Client: The target is a transketolase C-terminal domain-containing protein from the Terrabacteria group.

Target sequence: MAQEGSRGVVVAVGPMLERTLEAVAGLDLTVLYATTVVPFDGETLRTAVANAAPNVVVVEPYYEGALVPEVVHALRDVPTRIEAIGVPRRVLERYGSPAEHDAALGLSVAGIRARVVGFLG

Starting minibinder sequence: GPGFKRVFDELADASELGVTEKEKEEIIAVFEKYADSFSRENLEEGREIVELFLKDARNDPNASPDLIELLEYVLKRIEELLSQ

Here is the predicted structure of the unmutated complex.
Amino acid sequence: MAQEGSRGVVVAVGPMLERTLEAVAGLDLTVLYATTVVPFDGETLRTAVANAAPNVVVVEPYYEGALVPEVVHALRDVPTRIEAIGVPRRVLERYGSPAEHDAALGLSVAGIRARVVGFLG
Amino acid sequence: GPGFKRVFDELADASELGVTEKEKEEIIAVFEKYADSFSRENLEEGREIVELFLKDARNDPNASPDLIELLEYVLKRIEELLSQ
């Protein structure tokens, strides 16, 4: 969909597309868009990884890691590094408050970029 | 490498969740543990990211002084390392 690069693949889920594109601007990464409607398109992911590198980041609007099993399944025969960015479960444990709206503390442009850059090294 | 990721995951968590004085000191220790291992590219990318975190924290009336102190410390150290 939105951007092509050679260092890896970012899967932006649902409402996260625009924020993710801002966060990874200037990074050499392919960006794929996944709607909120599943099933997951594993074939598109496999092709994107094959054309780039087996470093995958999933940026999700609510639960960190909810799509990780689908990514693992699609790439089960390819050694792949995977990072998941979403609302940390620790928000509830640390403060005892329910998760907030889509601006939830960990989903800022700066936070997404930090996680992506740190993951790529 | 893994040190750079470890440090910036900690900074992202601190910016998202806030940080106590004790946590600030712990994150600084983690940063200093790995600081000499950062490449110039890591340092340049890290500076940009810390500047973004600082901009957000300074515009947030709820950001704690410990968070701002942490980010200012890390930025200063990155700039010192880049000047070597």
């Amino acid at each position: 969909m939105a951007q092509e690069g050679s260092r890896g693949v970012v899967v932006a889920v649902g409402p996260m597309l625009e924020r993710t594109l801002e966060a990874v601007a200037g990074l050499d990464l392919t960006v794929l868009y996944a709607t909120t409607v599943v099933p997951f398109d594993g074939e598109t992911l496999r092709t994107a990884v094959a054309n780039a590198a087996p470093n995958v980041v999933v940026v999700e609007p609510y639960y960190e890691g909810a799509l990780v099993p689908e990514v693992v399944h699609a790439l089960r025969d390819v050694p792949t590094r995977i990072e998941a960015i979403g609302v940390p479960r620790r928000v509830l444990e640390r403060y005892g408050s329910p998760a907030e709206h889509d601006a939830a503390l960990g989903l800022s442009v700066a936070g997404i970029r930090a996680r992506v850059v740190g993951f790529l090294g | 490498g893994p040190g750079f990721k470890r440090v910036f995951d900690e900074l992202a968590d601190a910016s998202e969740l806030g940080v106590t004085e004790k946590e600030k000191e712990e994150i600084i220790a983690v940063f200093e543990k790995y600081a000499d291992s950062f490449s110039r590219e890591n340092l340049e990318e890290g500076r940009e990211i810390v500047e973004l975190f600082l901009k957000d924290a300074r515009n947030d009336p709820n950001a704690s002084p410990d968070l701002i102190e942490l980010l200012e410390y890390v930025l200063k150290r990155i700039e010192e390392l880049l000047s070597q």

Consultant: All structures and binding effects here are model predictions, so experiments might show something different.

Client: What happens with Asp13Pro and Glu23Gln in the binder?

Consultant: The variant ranks far worse than the start, which remains the running best. Asp13 and Glu23 form salt bridges with the target's Arg115 and Arg94, respectively. Both charges disappear, and the variant cannot be placed reliably. Proline may also disrupt the first helix, though this pair cannot separate the causes.

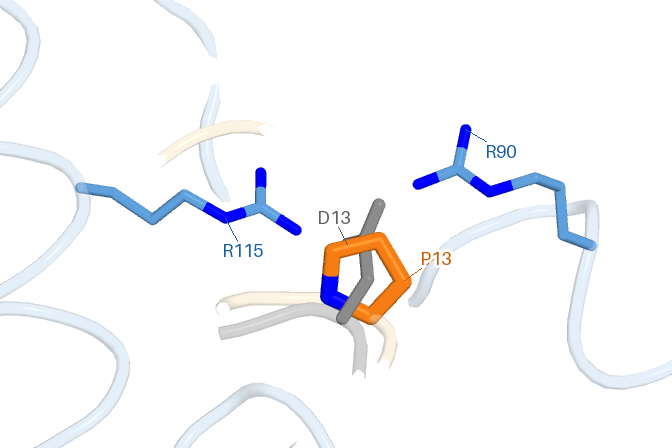
Asp13Pro overlaid on the earlier pose, with the old side chain gray, the new one orange, and target Arg90 and Arg115 blue. Here and below, any dashes link polar atoms that lie close in one sampled model; only those that persist from model to model count as bonds in the text.

Client: How about Glu16Asp with Ile27Thr?

Consultant: It ranks about the same, so neither change stays. The shorter aspartate keeps the salt bridge to target Arg115 and trades packing against target Leu105 and Gly106 for a hydrogen bond to Ser108. Binder Ala12 gains contact with target Gly111, while position 27 makes no lasting contact either way.

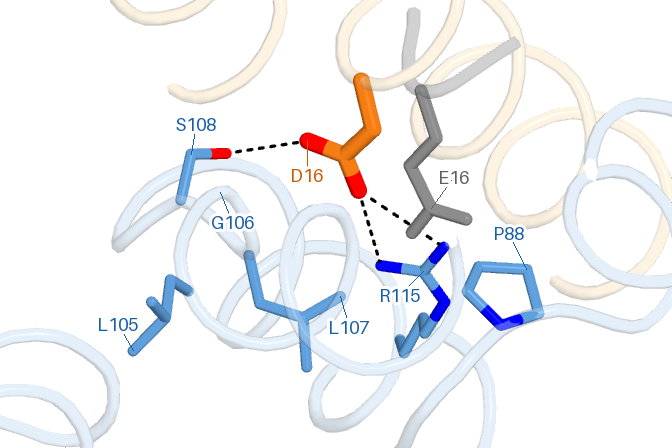
Glu16Asp with target Pro88, Leu105, Gly106, Leu107, Ser108 and Arg115.

Client: And Asp9Asn?

Consultant: That ranks better and becomes the running best. Both side chains only graze target Arg115, so the direct contact does not explain the gain. Elsewhere, binder Phe8 settles against target Ala114, and binder Glu16 exchanges contact with target Gly106 for a hydrogen bond to Ser108. The helix may sit a little differently.

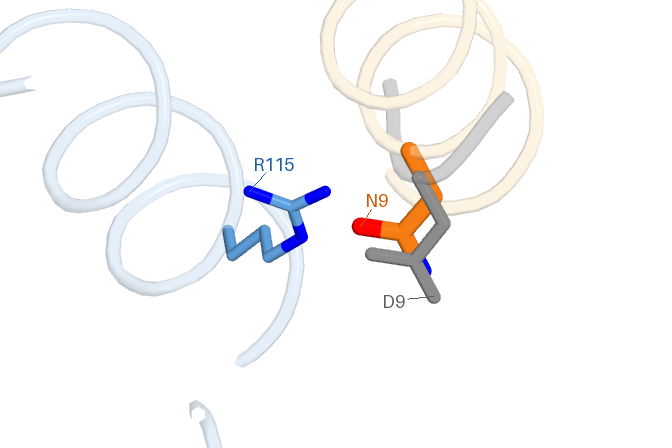
Asp9Asn with target Arg115.

Client: What does Ala12Gly do?

Consultant: It ranks far worse and is dropped. Alanine's methyl group rests against target Arg115, and without it no dependable binding arrangement emerges. Glycine also makes the backbone more flexible, so it probably costs both packing and helix stability.

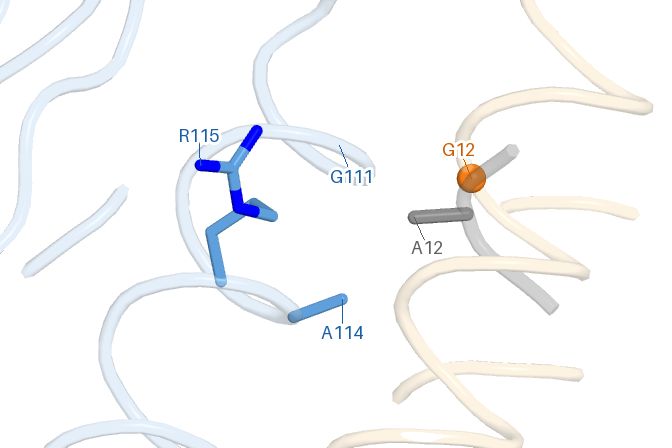
Ala12Gly with target Gly111, Ala114 and Arg115.

Client: What about Ala12Leu together with Leu52Arg?

Consultant: This pair ranks far worse, leaving the running best unchanged. Ala12 lies against target Arg115 and Leu52 against target Ala110, whereas the variant's position is uncertain. Leucine may be too bulky at 12, or arginine may put a charge into a nonpolar contact at 52.

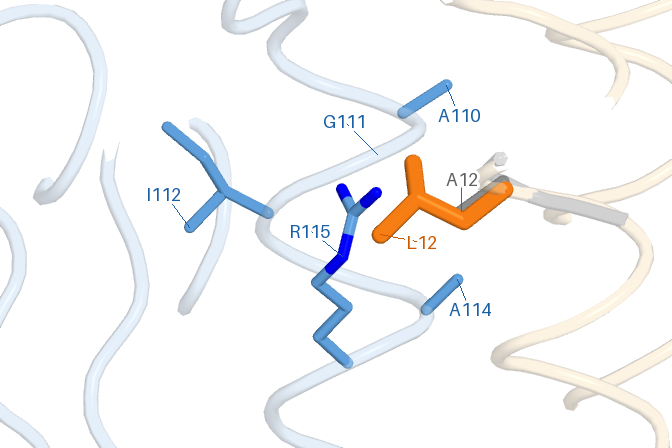
Ala12Leu overlaid on the earlier pose, with target Ala110, Gly111, Ile112, Ala114 and Arg115.

Client: How do Phe4Ala and Leu52Val fare?

Consultant: The ranking is essentially level, and neither is kept. Phe4 covers target Val117 and Gly118, while alanine only brushes Gly118. Binder Phe8 takes up both contacts, which may compensate, and Val52 still meets target Ala110. Binder Glu41 gains a salt bridge to target Arg7 as binder Glu48 loses its bridge to target Arg113.

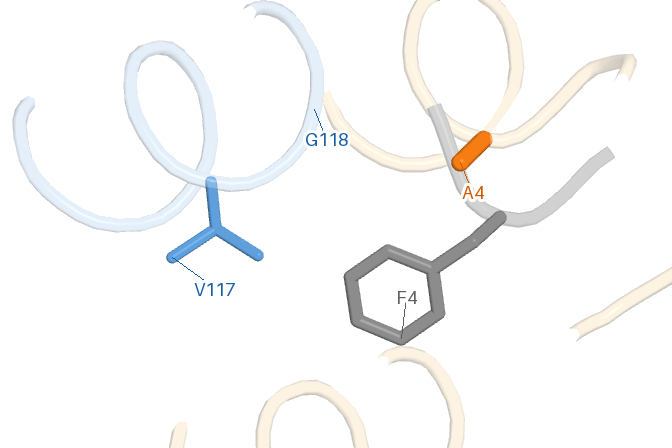
Phe4Ala with target Val117 and Gly118.

Client: And Asp13Pro by itself?

Consultant: It ranks far worse, so Asp13 stays. The acid that pairs with target Arg115 is gone, and the complex has no trustworthy arrangement. This change is therefore damaging without Glu23Gln, although lost charge and a distorted helix both remain plausible reasons.

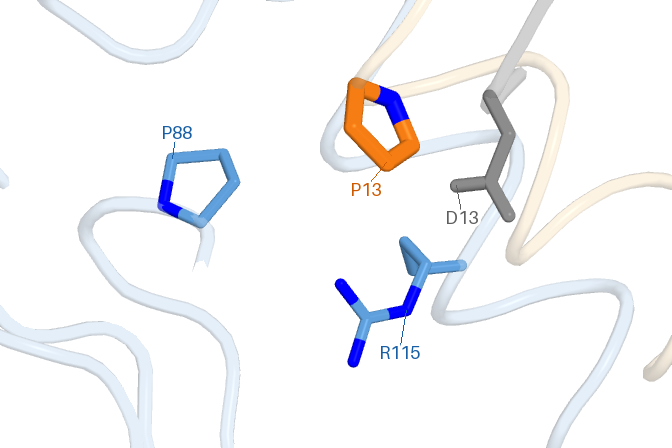
Asp13Pro with target Pro88 and Arg115.

Client: What comes of Leu17Gln with Asn42Gln?

Consultant: Together they rank better, and both join Asp9Asn in the running best. Leu17 leans on target Val91, whereas Gln17 only skims target Pro88. Position 42 stays in faint contact with target Gly121. A new salt bridge between binder Glu45 and target Arg113 may help, but neither change can be credited individually.

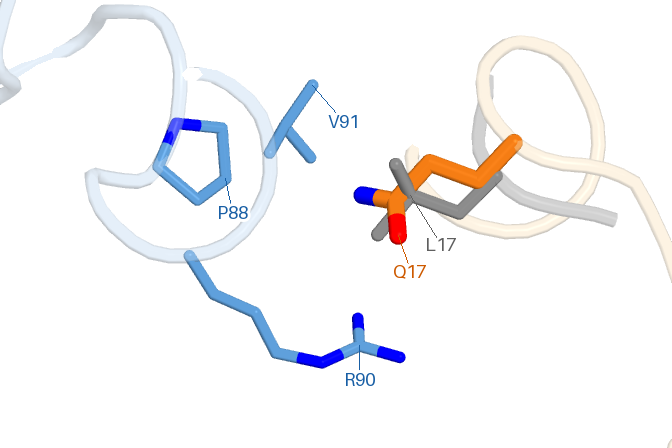
Leu17Gln with target Pro88, Arg90 and Val91.

Client: How does Asp56Leu do?

Consultant: It ranks far worse and is discarded. Asp56 makes only glancing contact with target Ser108 and Ala110, yet with leucine the binder has no convincing placement. Such light contacts do not explain so large a loss, though a polar side chain may suit this edge of the interface.

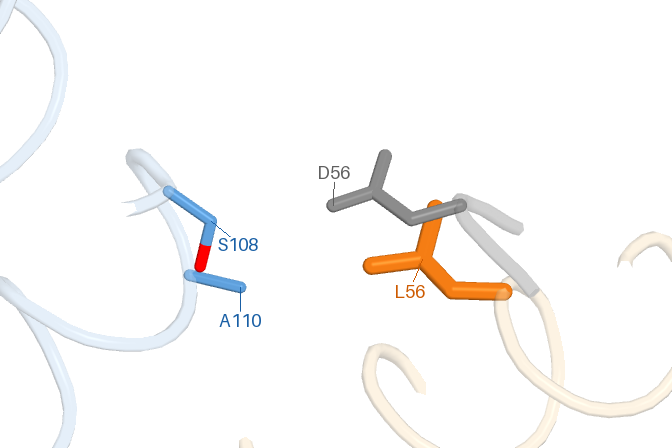
Asp56Leu with target Ser108 and Ala110.

Client: What about Lys5Thr?

Consultant: Threonine ranks far worse, so lysine remains. Lys5 forms a salt bridge with target Glu83 and lies along target Gly118 and Phe119, while the variant cannot be positioned with confidence. Short, uncharged threonine probably supplies neither the reach nor the charge this site favors.

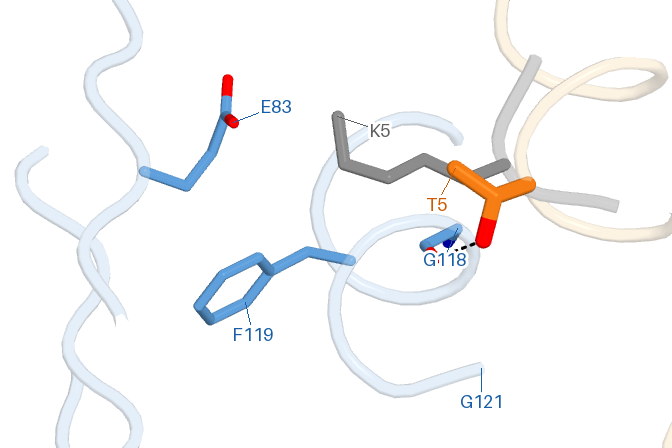
Lys5Thr with target Glu83, Gly118, Phe119 and Gly121.

Client: And Ala12Lys?

Consultant: That also ranks far worse and is not kept. In the running best, Ala12 lightly contacts target Gly111, Ala114 and Arg115, but lysine leaves the binding geometry unresolved. It could crowd this spot and repel the arginine. Taken with the glycine and leucine variants, this suggests a need for a small, helix-friendly residue.

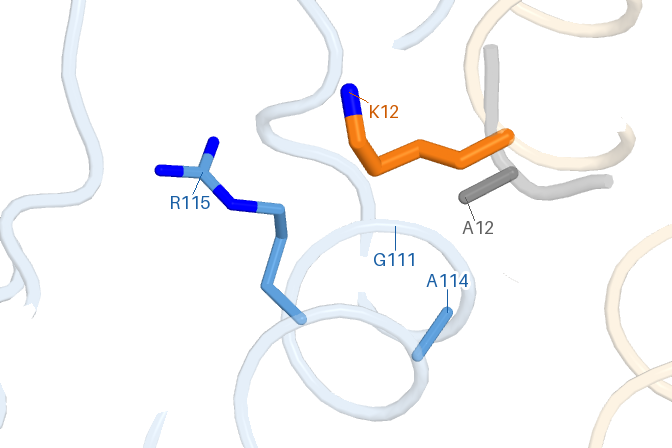
Ala12Lys with target Gly111, Ala114 and Arg115.

Client: What is the effect of Phe8Met?

Consultant: Methionine ranks better and enters the running best. Phe8 only just reaches target Ala114, whereas Met8 nestles against both Ala114 and Gly118. A flexible chain may follow these small residues more closely than a rigid ring. Binder Gln42 also gains a hydrogen bond to the backbone of target Gly121, while binder Glu45 loses its bridge to target Arg113.

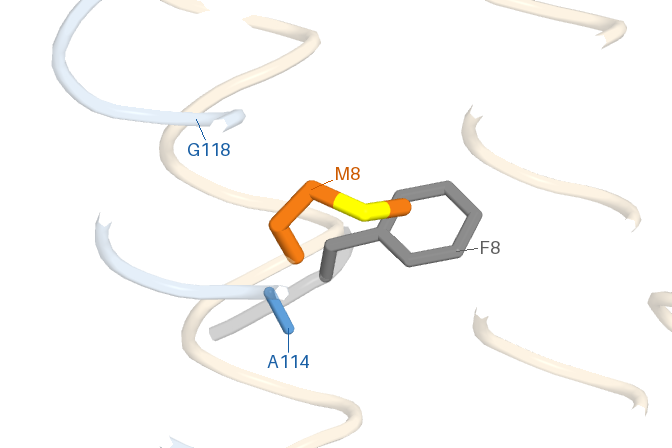
Phe8Met with target Ala114 and Gly118.

Client: What about Phe4Met, Lys5Glu and Gln17Lys together?

Consultant: The combination ranks far worse, and none carries forward. Met4 loses the ring's contacts with target Val117 and Gly118, and Lys17 loses the contact Gln17 now makes with target Val91. Glu5 still meets target Gly118 but gives up Phe119 and the salt bridge to Glu83. Charge reversal is a plausible cause, though the lost packing could matter too.

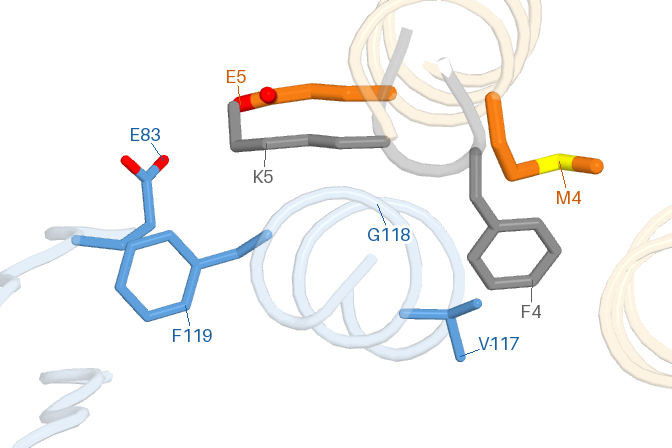
Lys5Glu and Phe4Met with target Glu83, Val117, Gly118 and Phe119.

Client: How does Ser15His compare?

Consultant: It ranks about even, so the running best keeps serine. Ser15 has no persistent target contact, and histidine only grazes target Ser108 and Ala110. Binder Phe4 gains target Gly121, but binder Met8 loses target Ala114, and binder Glu16 loses target Gly106 and its hydrogen bond to Ser108. The gains and losses may cancel.

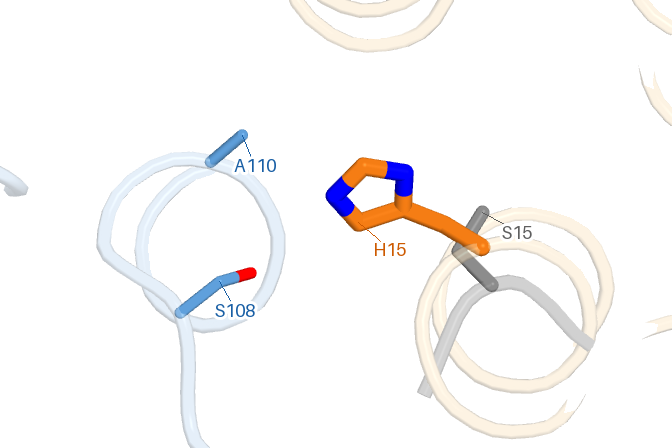
Ser15His with target Ser108 and Ala110.

Client: And Gly1Asp, Gln17Asn and Ser37Gly?

Consultant: This variant ranks worse and is set aside. Asp1 brushes target Gly121, which binder Phe4 also reaches, but the shorter Asn17 loses target Val91 and binder Glu16 loses its hydrogen bond to target Ser108. Position 37 has no stable target contact either way, though glycine could loosen the second helix. No single cause is isolated.

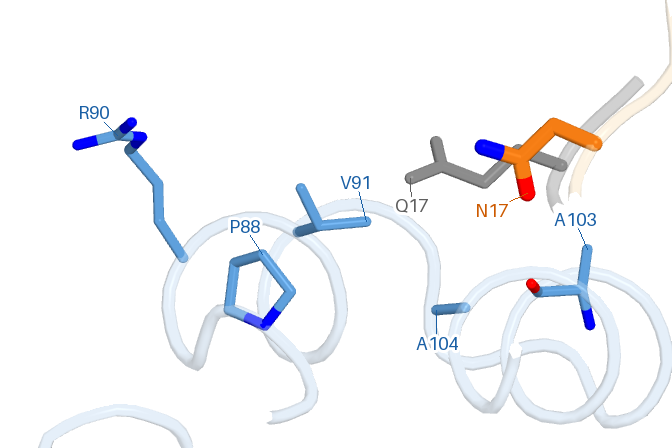
Gln17Asn with target Pro88, Arg90, Val91, Ala103 and Ala104.

Client: What happens with Ser15His, Glu16Asp and Glu45Lys?

Consultant: They rank better, and all three are kept. Unlike serine, His15 hydrogen-bonds to target Ser108. Asp16 keeps a hydrogen bond to that serine and the salt bridge to target Arg115, while giving up Gly106 and the Ser108 backbone. Neither change improves its earlier variant, so perhaps the shorter acid makes room for histidine.

Lys45 could also contribute: it preserves contact with target Val117, although it sits near the like-charged target Arg7. Meanwhile, binder Met8, Gln42 and Ile49 lose their respective interactions with target Ala114, Gly121 and Val117, so the contacts only partly explain the gain.

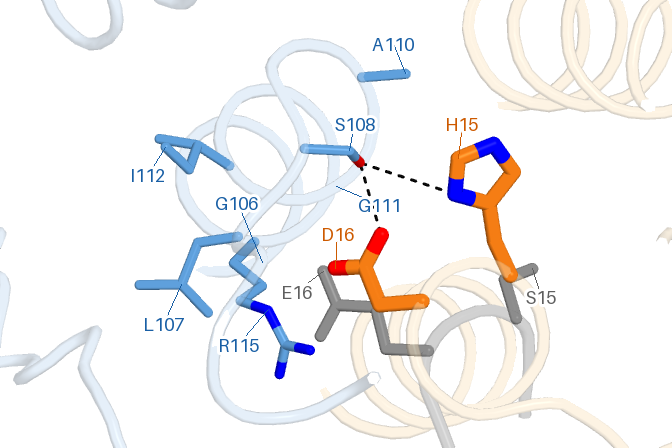
Glu16Asp and Ser15His with target Gly106, Leu107, Ser108, Ala110, Gly111, Ile112 and Arg115.

Client: How about Lys5Glu with Glu48Phe?

Consultant: The pair ranks far worse, and the running best stands. Lys5 pairs with target Glu83 and Glu48 with target Arg113. With one charge reversed and the other removed, no reliable complex emerges. Either change could be responsible, though every variant that replaces Lys5 ranks far worse.

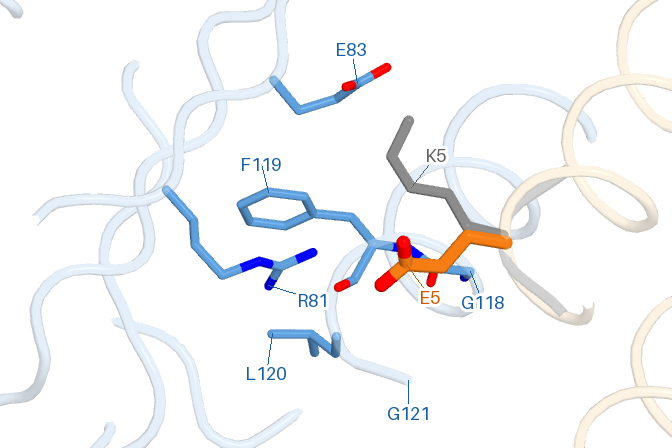
Lys5Glu overlaid on the earlier pose, with target Arg81, Glu83, Gly118, Phe119, Leu120 and Gly121.

Client: Which design is best overall?

Consultant: The one carrying Phe8Met, Asp9Asn, Ser15His, Glu16Asp, Leu17Gln, Asn42Gln and Glu45Lys. It ranks far better than the start, and its interface is predicted with confidence.

Its sequence: GPGFKRVMNELADAHDQGVTEKEKEEIIAVFEKYADSFSREQLEKGREIVELFLKDARNDPNASPDLIELLEYVLKRIEELLSQ

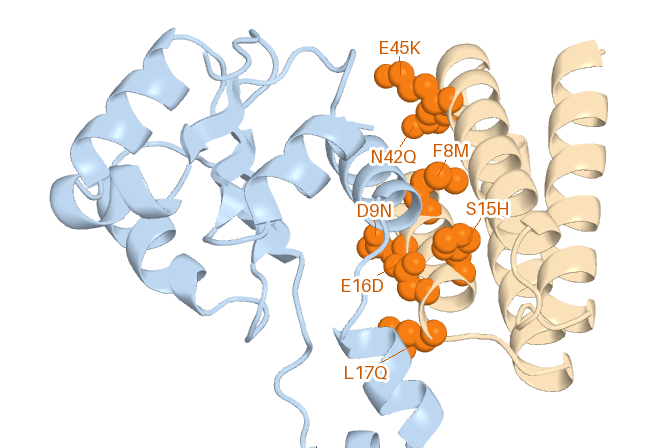
The final complex, with the target pale blue, the binder pale orange, and side chains that differ from the start as orange spheres.

Client: So what does this target want from a binder?

Consultant: The predictions favor nonpolar side chains from the binder's first and third helices covering a target helix rich in alanine and glycine. Binder Phe4 and Met8 lie over target Gly118, and binder Ile49 and Phe53 over target Ala114. Flexible methionine is preferred to phenylalanine at 8 and small alanine suits 12, while 4 and 52 tolerate shrinking together.

Around that patch, they favor complementary polar groups: binder Lys5 for target Glu83, acids at 13 and 16 for target Arg115, and an acid at 48 for target Arg113. Binder His15 and Asp16 supply hydrogen bonds to target Ser108, a combination favored alongside Lys45. Neutral asparagine is preferred to aspartate at 9, and glutamines at 17 and 42 are favored as a pair.

In the binder, the predictions argue against proline at 13, glycine or a large residue at 12, losing the lysine at 5, and leucine in place of Asp56, however marginal that aspartate's contacts look.